# Reshaping a minibinder against a helix-turn-helix protein

The binder covers a mostly helical surface on a helix-turn-helix domain-containing protein from Lactobacillaceae. Leucines, an isoleucine and a phenylalanine offer nonpolar packing there, among acidic, basic and small polar side chains. The binder has 68 residues and meets this surface with three helices.

Target sequence: MSSITYSERIKIETFCDLGLTNIQMAERLKRSPSTISYELSRCQPYQAELAQANAEYKRAHCGRKTKLNAKLKQIILNHLRLSWSPEVIAHELKLATKSIYNWLYQGKIEFSLSELPEHGLRQRRNLD

Starting binder sequence: QESSEEMQRRALELYDIIFEREGDEFLAKVRRKFRKKRPKDRRERRQRLKELLERYLEFYIEEEEEKQ

This is the structural model for those sequences.
């Protein structure tokens, strides 16, 4: 009835790979179709661990609802053009790293994900 | 050649059987194994996941018979 559990997310990942519709998933999990639809929007392609992390992040930051405005977008764009990683930008601006990735993925920041200096700047780098 | 819907239905039947016997730990193992070689094509993903569930059920049945 409440939040989608990690166990349910594992099932949802399997159901997505089997091609079930939102209605079929809702029936099997005894959830509303809109609950499933929202859950599927957390990441694409759907992975249980990524969706769980997204949910935990949003729960931890529910009192910090940072909106993307034109000023913030330009600041983020400027840093991306200086080859800063989303992780470093988020730390510097006191934002969640996932917020920057989500805005890039949603097309709300006009910068290609393929242009990021990736791989070598992930969790293994000491950015502080 | 199975229709996409028939393939899905059969895979769900296998899923239900295995889940009833093994629960969440099995699904986590199957998902992790499947994810390492996840096809990009939707039809191929569906087919290969069905085949993985079939092989798992075969091994599970064999193990139960050996323990009996």
């Amino acid at each position: 009835m409440s939040s989608i559990t990690y166990s349910e997310r594992i099932k949802i990942e399997t159901f997505c790979d089997l091609g079930l519709t939102n209605i079929q998933m809702a029936e099997r999990l005894k959830r509303s179709p809109s609950t499933i639809s929202y859950e599927l929007s957390r990441c694409q392609p759907y992975q249980a661990e990524l969706a769980q992390a997204n949910a935990e992040y949003k729960r931890a930051h529910c009192g910090r609802k940072t909106k993307l405005n034109a000023k913030l977008k330009q600041i983020i764009l400027n840093h991306l053009r200086l080859s800063w990683s989303p992780e470093v930008i988020a730390h510097e601006l006191k934002l969640a790293t996932k917020s920057i990735y989500n805005w890039l993925y949603q097309g709300k920041i006009e910068f290609s994900l393929s242009e990021l200096p990736e791989h070598g700047l992930r969790q293994r780098r000491n950015l502080d | 050649q199975e229709s996409s819907e028939e393939m899905q239905r059969r895979a769900l039947e296998l899923y239900d059987i295995i889940f009833e016997r093994e629960g969440d730990e099995f699904l986590a193992k199957v998902r992790r194994k499947f994810r390492k070689k996840r096809p990009k094509d939707r039809r191929e993903r569906r087919q290969r996941l069905k085949e993985l569930l079939e092989r798992y059920l075969e091994f599970y049945i064999e193990e139960e018979e050996e323990k009996q």

All structures and binding effects described here are computed, not measured. Each round makes replacements in the running best, initially the starting design. Residues belong to the binder unless marked as the target's.

## Round 1: R42K

R42, in helix 3, has no lasting contact with the target. The modeled complex suggests that R42K leaves binding about unchanged. Lysine also stays free of the target and keeps the charge, which probably explains the indifference. R42 is retained.

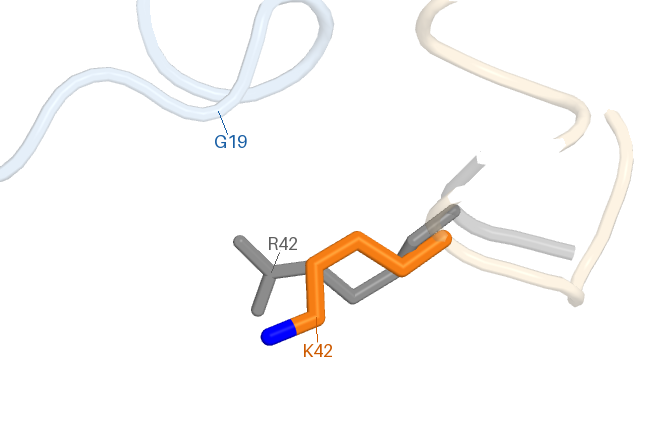
R42K near target G19, with the old side chain gray, the new one orange and the target blue. Throughout, dashed lines are the polar contacts of just the one model drawn; the description keeps to bonds found in a majority of the models.

## Round 2: D16N, F19V, R31Q and L49H

D16 forms a salt bridge with target R28, F19 rests on target K11, and L49 lies against target D17 and L18. R31 hydrogen-bonds to target Y6, touches target I10 and pairs with target E13 and E49. With all four replaced, the binder ends up with far worse predicted binding.

No reliable pose emerges. Losing charge pairs and nonpolar packing together may be too costly, but no single replacement can be blamed, and none is kept.

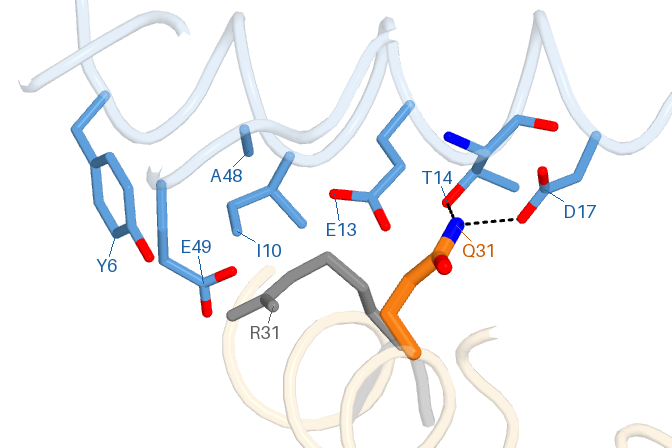
R31Q among target residues including Y6, I10, E13 and E49.

## Round 3: Y15V and D24T

Y15 lies against target T14 and F15, while D24 hydrogen-bonds to target S7. There is reason to expect that Y15V with D24T makes binding neither stronger nor weaker.

The short valine only grazes the target, whereas threonine keeps the hydrogen bond and adds packing against target Y6, S7 and I10. A loss and a gain may be cancelling. The running best stands.

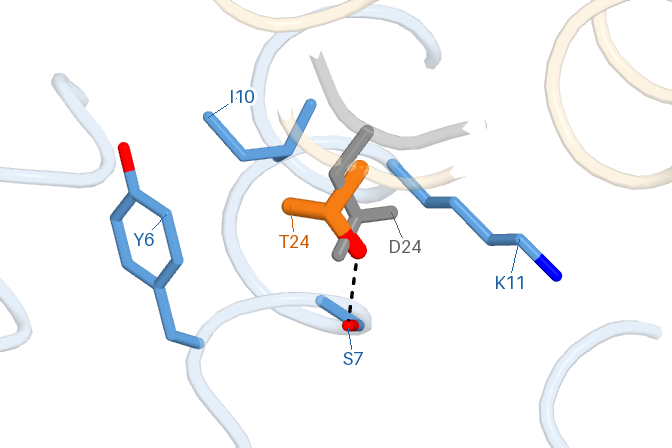
D24T beside target Y6, S7, I10 and K11.

## Round 4: D24H and R46E

D24 bonds to target S7, and R46 both leans on target L18 and hydrogen-bonds to its backbone. The double variant is predicted to be a worse binder than the running best and is dropped.

Its placement is uncertain. Glutamate cannot donate arginine's hydrogen bond and may be repelled by target D17, while histidine may fit poorly near target S7. Either could be responsible.

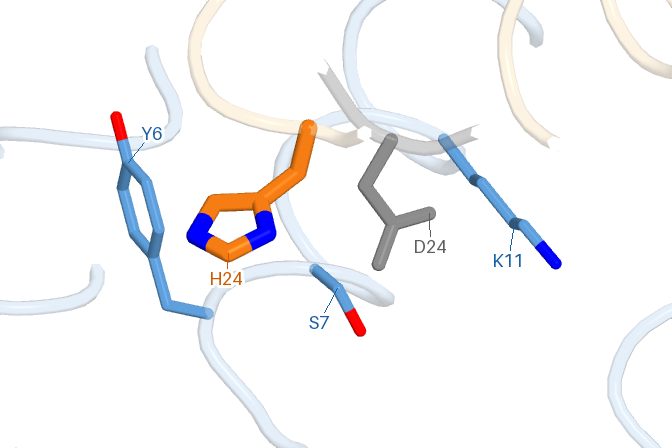
D24H beside target Y6, S7 and K11.

## Round 5: F19W

F19, in helix 1, rests on target K11. If F19W is made in this binder, predicted binding goes down.

Tryptophan touches the same lysine and nothing more. In this setting the larger ring may add bulk without useful packing, though the contacts alone do not explain the loss. F19 stays.

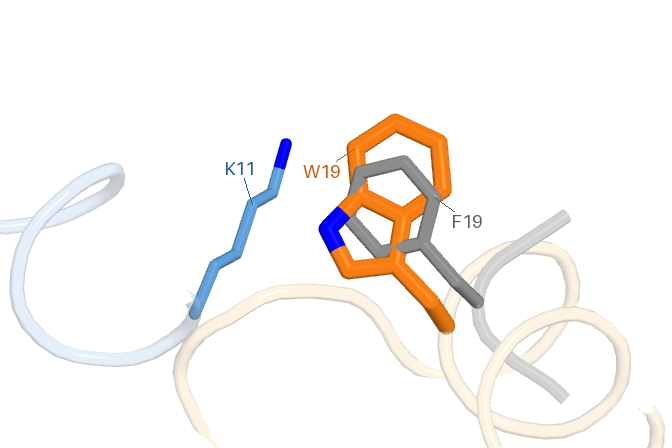
F19W against target K11.

## Round 6: R31L

From helix 2, R31 reaches target Y6, I10, E13 and E49. In the model, R31L looks like a wash, and it is not adopted.

Leucine keeps only packing against target E13. However, R32 now pairs with target E49, and D24 and A28 settle against target I10, so neighbors plausibly make up for the lost polar bonds.

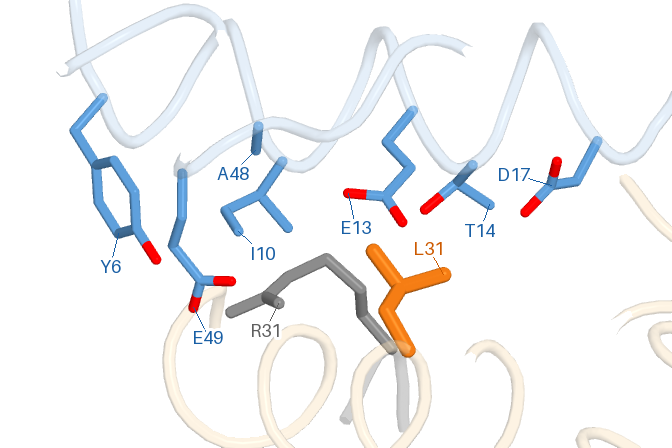
R31L among target residues including Y6, I10, E13 and E49.

## Round 7: Y15F

Y15, in helix 1, contacts target T14 and F15, and Y15F removes only its hydroxyl. The modeled complex suggests that this tightens binding, and the variant becomes the running best.

The ring now lies against target K11 and T14. Elsewhere, R31 pairs with target D17, R32 takes over target E49, and R45 gains packing against target D17. The threonine methyl and lysine stem probably suit a ring with no hydroxyl to bury. Valine also lacks that hydroxyl, but seems too short to benefit.

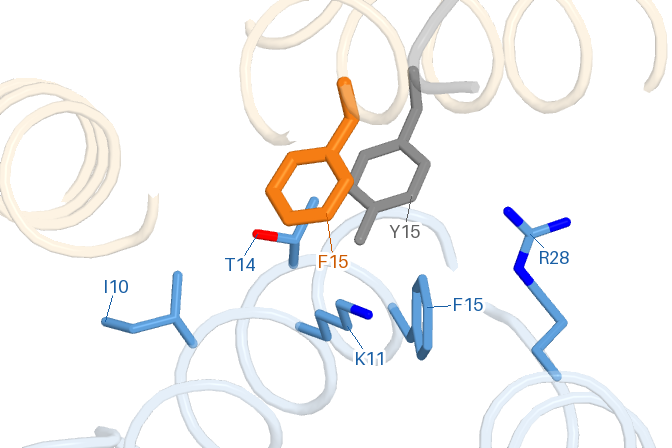
Y15F among target I10, K11, T14, F15 and R28.

## Round 8: R45M

R45, in helix 3, lies along target D17 and hydrogen-bonds to its backbone. With R45M, the binder is predicted to end up binding far worse, so arginine stays.

The variant has no dependable pose. Methionine is long and flexible but lacks arginine's charge and hydrogen-bond donors, which suggests that these matter beside the target's aspartate.

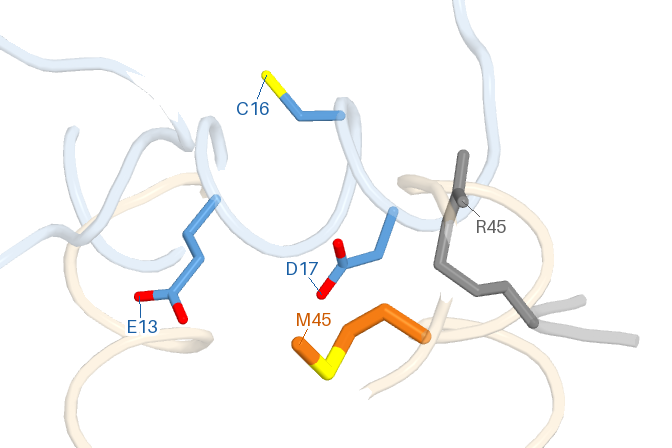
R45M laid onto the earlier design's pose, near target E13, C16 and D17.

## Round 9: R31L and R46M

R31 now pairs with target E13 and D17 and touches target T14, while R46 holds target L18 through packing and a backbone hydrogen bond. There is reason to expect that R31L with R46M makes binding stronger, and both are carried forward.

L31 sits against target I10 and E13, M46 stays on target L18, and R42 gains a hydrogen bond to the backbone of target G19. Nonpolar side chains plausibly suit the target's isoleucine and leucine. R31L alone is neutral in round 6, but that background differs, so the credit cannot be divided.

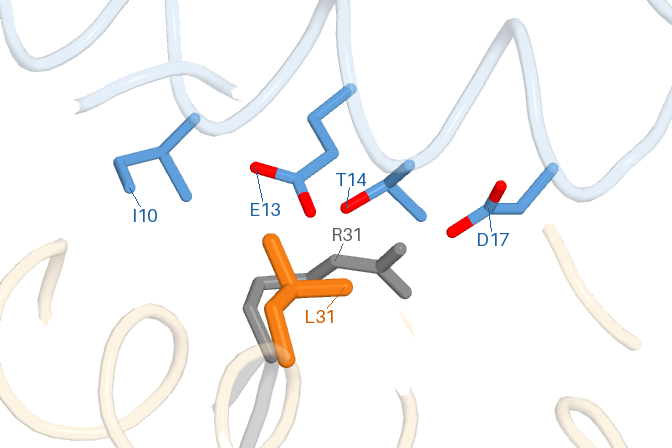
R31L beside target I10, E13, T14 and D17.

## Round 10: F15Y and A28L

Binder F15 contacts target K11, T14 and F15, whereas A28 only brushes target Y6, I10 and E49. The variant is modeled as a worse binder than the running best and is set aside.

L28 reaches target S7, I10 and K11, but the pose shifts. Y15 keeps only target F15, and A11 and L12 both lose target L18. The bulkier leucine may lever helix 1 away, the restored hydroxyl may interfere, or both.

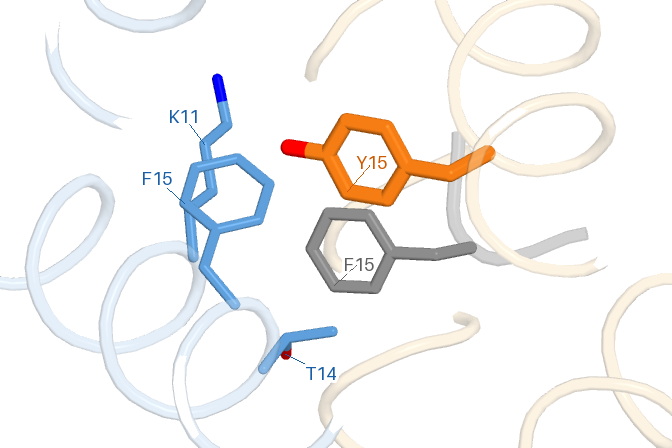
F15Y beside target K11, T14 and F15.

## Round 11: Q8L, F15N, R35Y and M46L

Q8 hydrogen-bonds to the backbone of target L18 and G19, and F15 covers target K11, T14 and F15. R35 pairs with target E13 and E49, and M46 touches target L18. If all four are replaced, predicted binding drops steeply, and the running best stands.

No trustworthy pose is found. Leucine cannot make glutamine's hydrogen bonds, asparagine lacks the ring and tyrosine lacks the charge, so several anchors probably fail together.

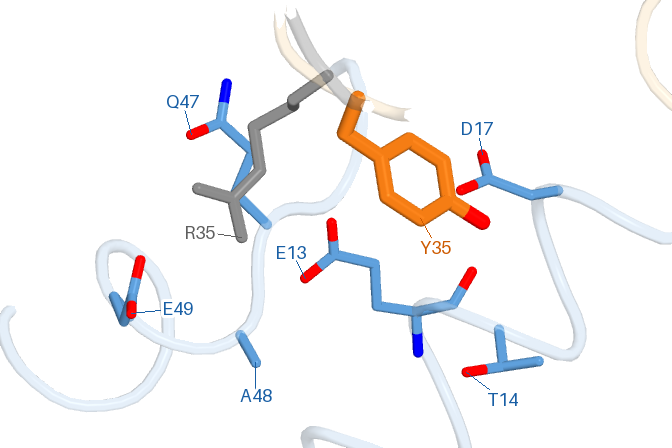
R35Y laid onto the earlier design's pose, near target residues including E13, Q47 and E49.

## Round 12: A28V, R32K, R38M and R45Y

A28 scarcely meets the target, R32 pairs with target E49, and R38 and R45 both engage target D17. In the model, this variant looks like a large step backward and is discarded.

V28 and K32 touch target I10, but lysine does not inherit the salt bridge. M38 loses contact, and Y45 lies against target D17 without a charge. Removing positive charge around that aspartate is a likely cause, consistent with R45M, although nothing is isolated here.

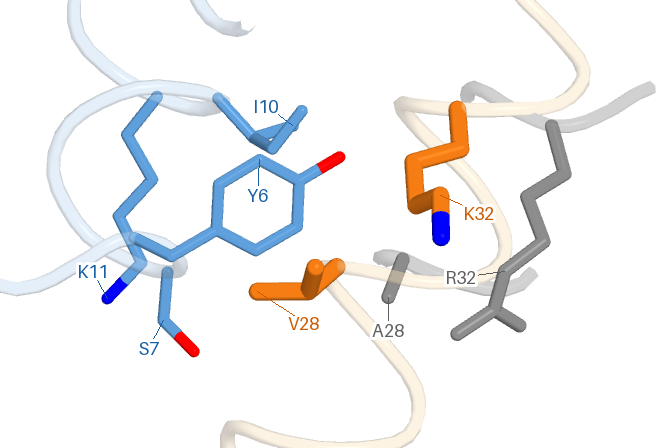
R32K and A28V near target Y6, S7, I10 and K11, with the old binder laid onto the new pose.

## Round 13: L27V and L31M

In helix 2, L27 skims target I10, and L31 contacts target I10 and E13. The modeled complex suggests that L27V with L31M makes little difference to binding, and neither is kept.

V27 meets target I10, while M31 extends across target E13, T14 and D17. Packing seems to be redistributed among similarly nonpolar side chains.

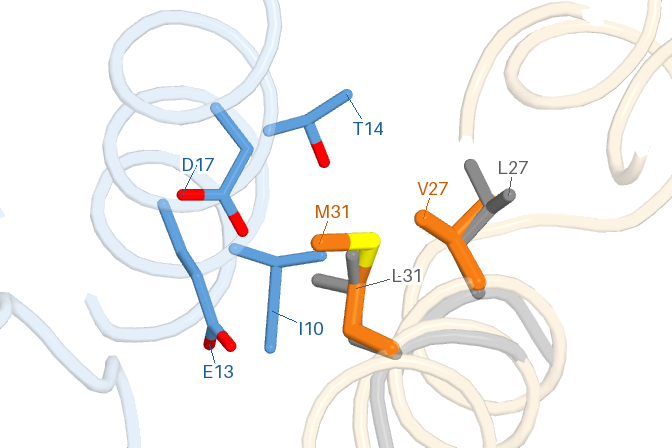
L31M and L27V beside target I10, E13, T14 and D17.

## Round 14: A11E and F15Y

A11 sits against target L18, a helical turn from where F15 covers target K11, T14 and F15. With both replacements, the binder ends up far worse in predicted binding, and they are dropped.

The pose is unresolved. Glutamate would put a larger, charged group against a nonpolar leucine, perhaps compounding the cost of the tyrosine hydroxyl.

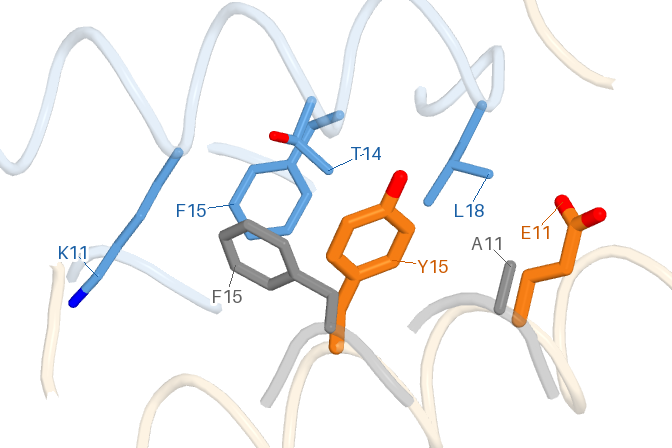
F15Y and A11E beside target K11, T14, F15 and L18.

## Round 15: A11G, F19W, F34V and K50L

A11, F19 and F34 touch target L18, K11 and D17, respectively, while K50 has no stable target partner. There is reason to expect that these four replacements make binding stronger, and all enter the running best.

W19 spreads over target S7, I10 and K11. G11 only grazes target L18, against which Q8 now packs. V34 and L50 make no persistent contact, and R38 loses its salt bridge. The tryptophan's broader reach may help, but F19W alone weakens predicted binding in round 5, so any benefit presumably depends on accompanying or intervening replacements.

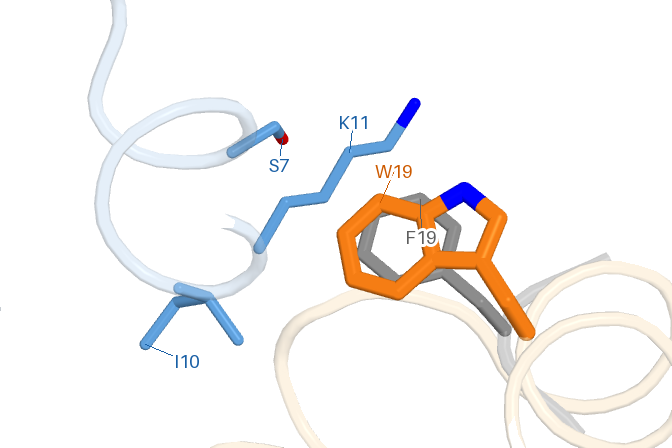
F19W against target S7, I10 and K11.

## Round 16: K29E

K29, in helix 2, has no sustained contact with the target. The K29E variant is predicted to be about as good a binder as the running best, which is retained.

Glutamate also stays clear of the target, probably explaining why the charge reversal is tolerated. A28 gains contact with target I10 to no evident effect.

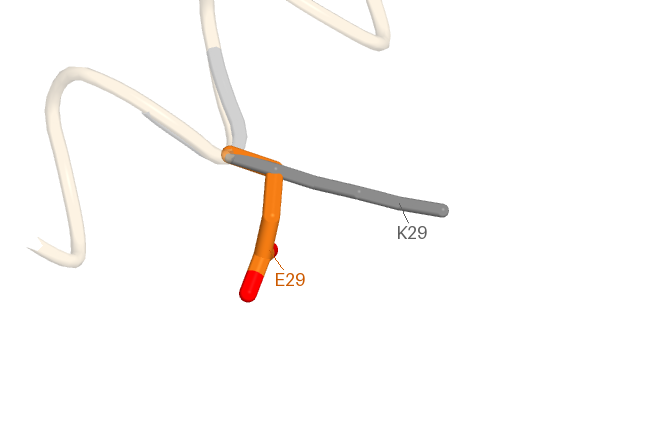
K29E, with no target residue close enough to be drawn.

## The resulting design and the target's preferences

The best design overall comes from round 15 and is predicted to bind far better than the start, with a confidently modeled interface. It carries A11G, Y15F, F19W, R31L, F34V, R46M and K50L.

Final sequence: QESSEEMQRRGLELFDIIWEREGDEFLAKVLRKVRKKRPKDRRERMQRLLELLERYLEFYIEEEEEKQ

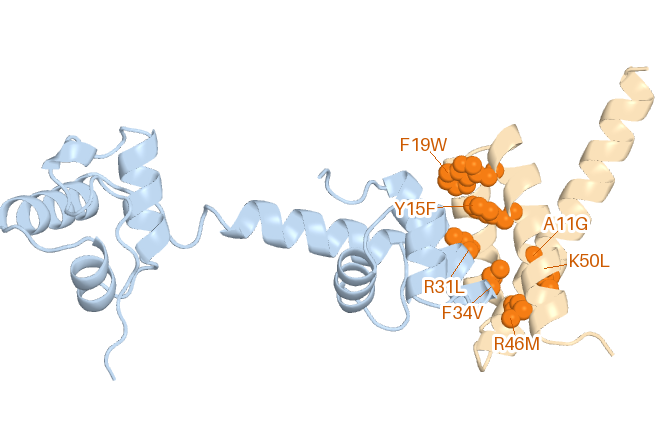
The final complex, with the target pale blue, the binder pale orange and side chains that differ from the start as orange spheres.

The predictions favor a nonpolar center. L12, M46 and L49 gather around target L18, phenylalanine at position 15 covers target K11, T14 and F15, and medium-sized nonpolar residues at 27 and 31 meet target I10. Tryptophan at 19 is favored only in a setting where it reaches beyond target K11.

Around this center, the favored designs keep polar anchors: Q8 on the backbone of target L18 and G19, D24 on target S7, and D16 opposite target R28. Arginines face the acidic patch, with R32 on target E49, R35 on target E13 and E49, and R45, the best supported by a single replacement, on target D17.

The predictions disfavor losing that arginine or restoring tyrosine at 15. Less certainly, since these come in combinations, they disfavor acidic residues at 11 or 46 and added bulk at 28.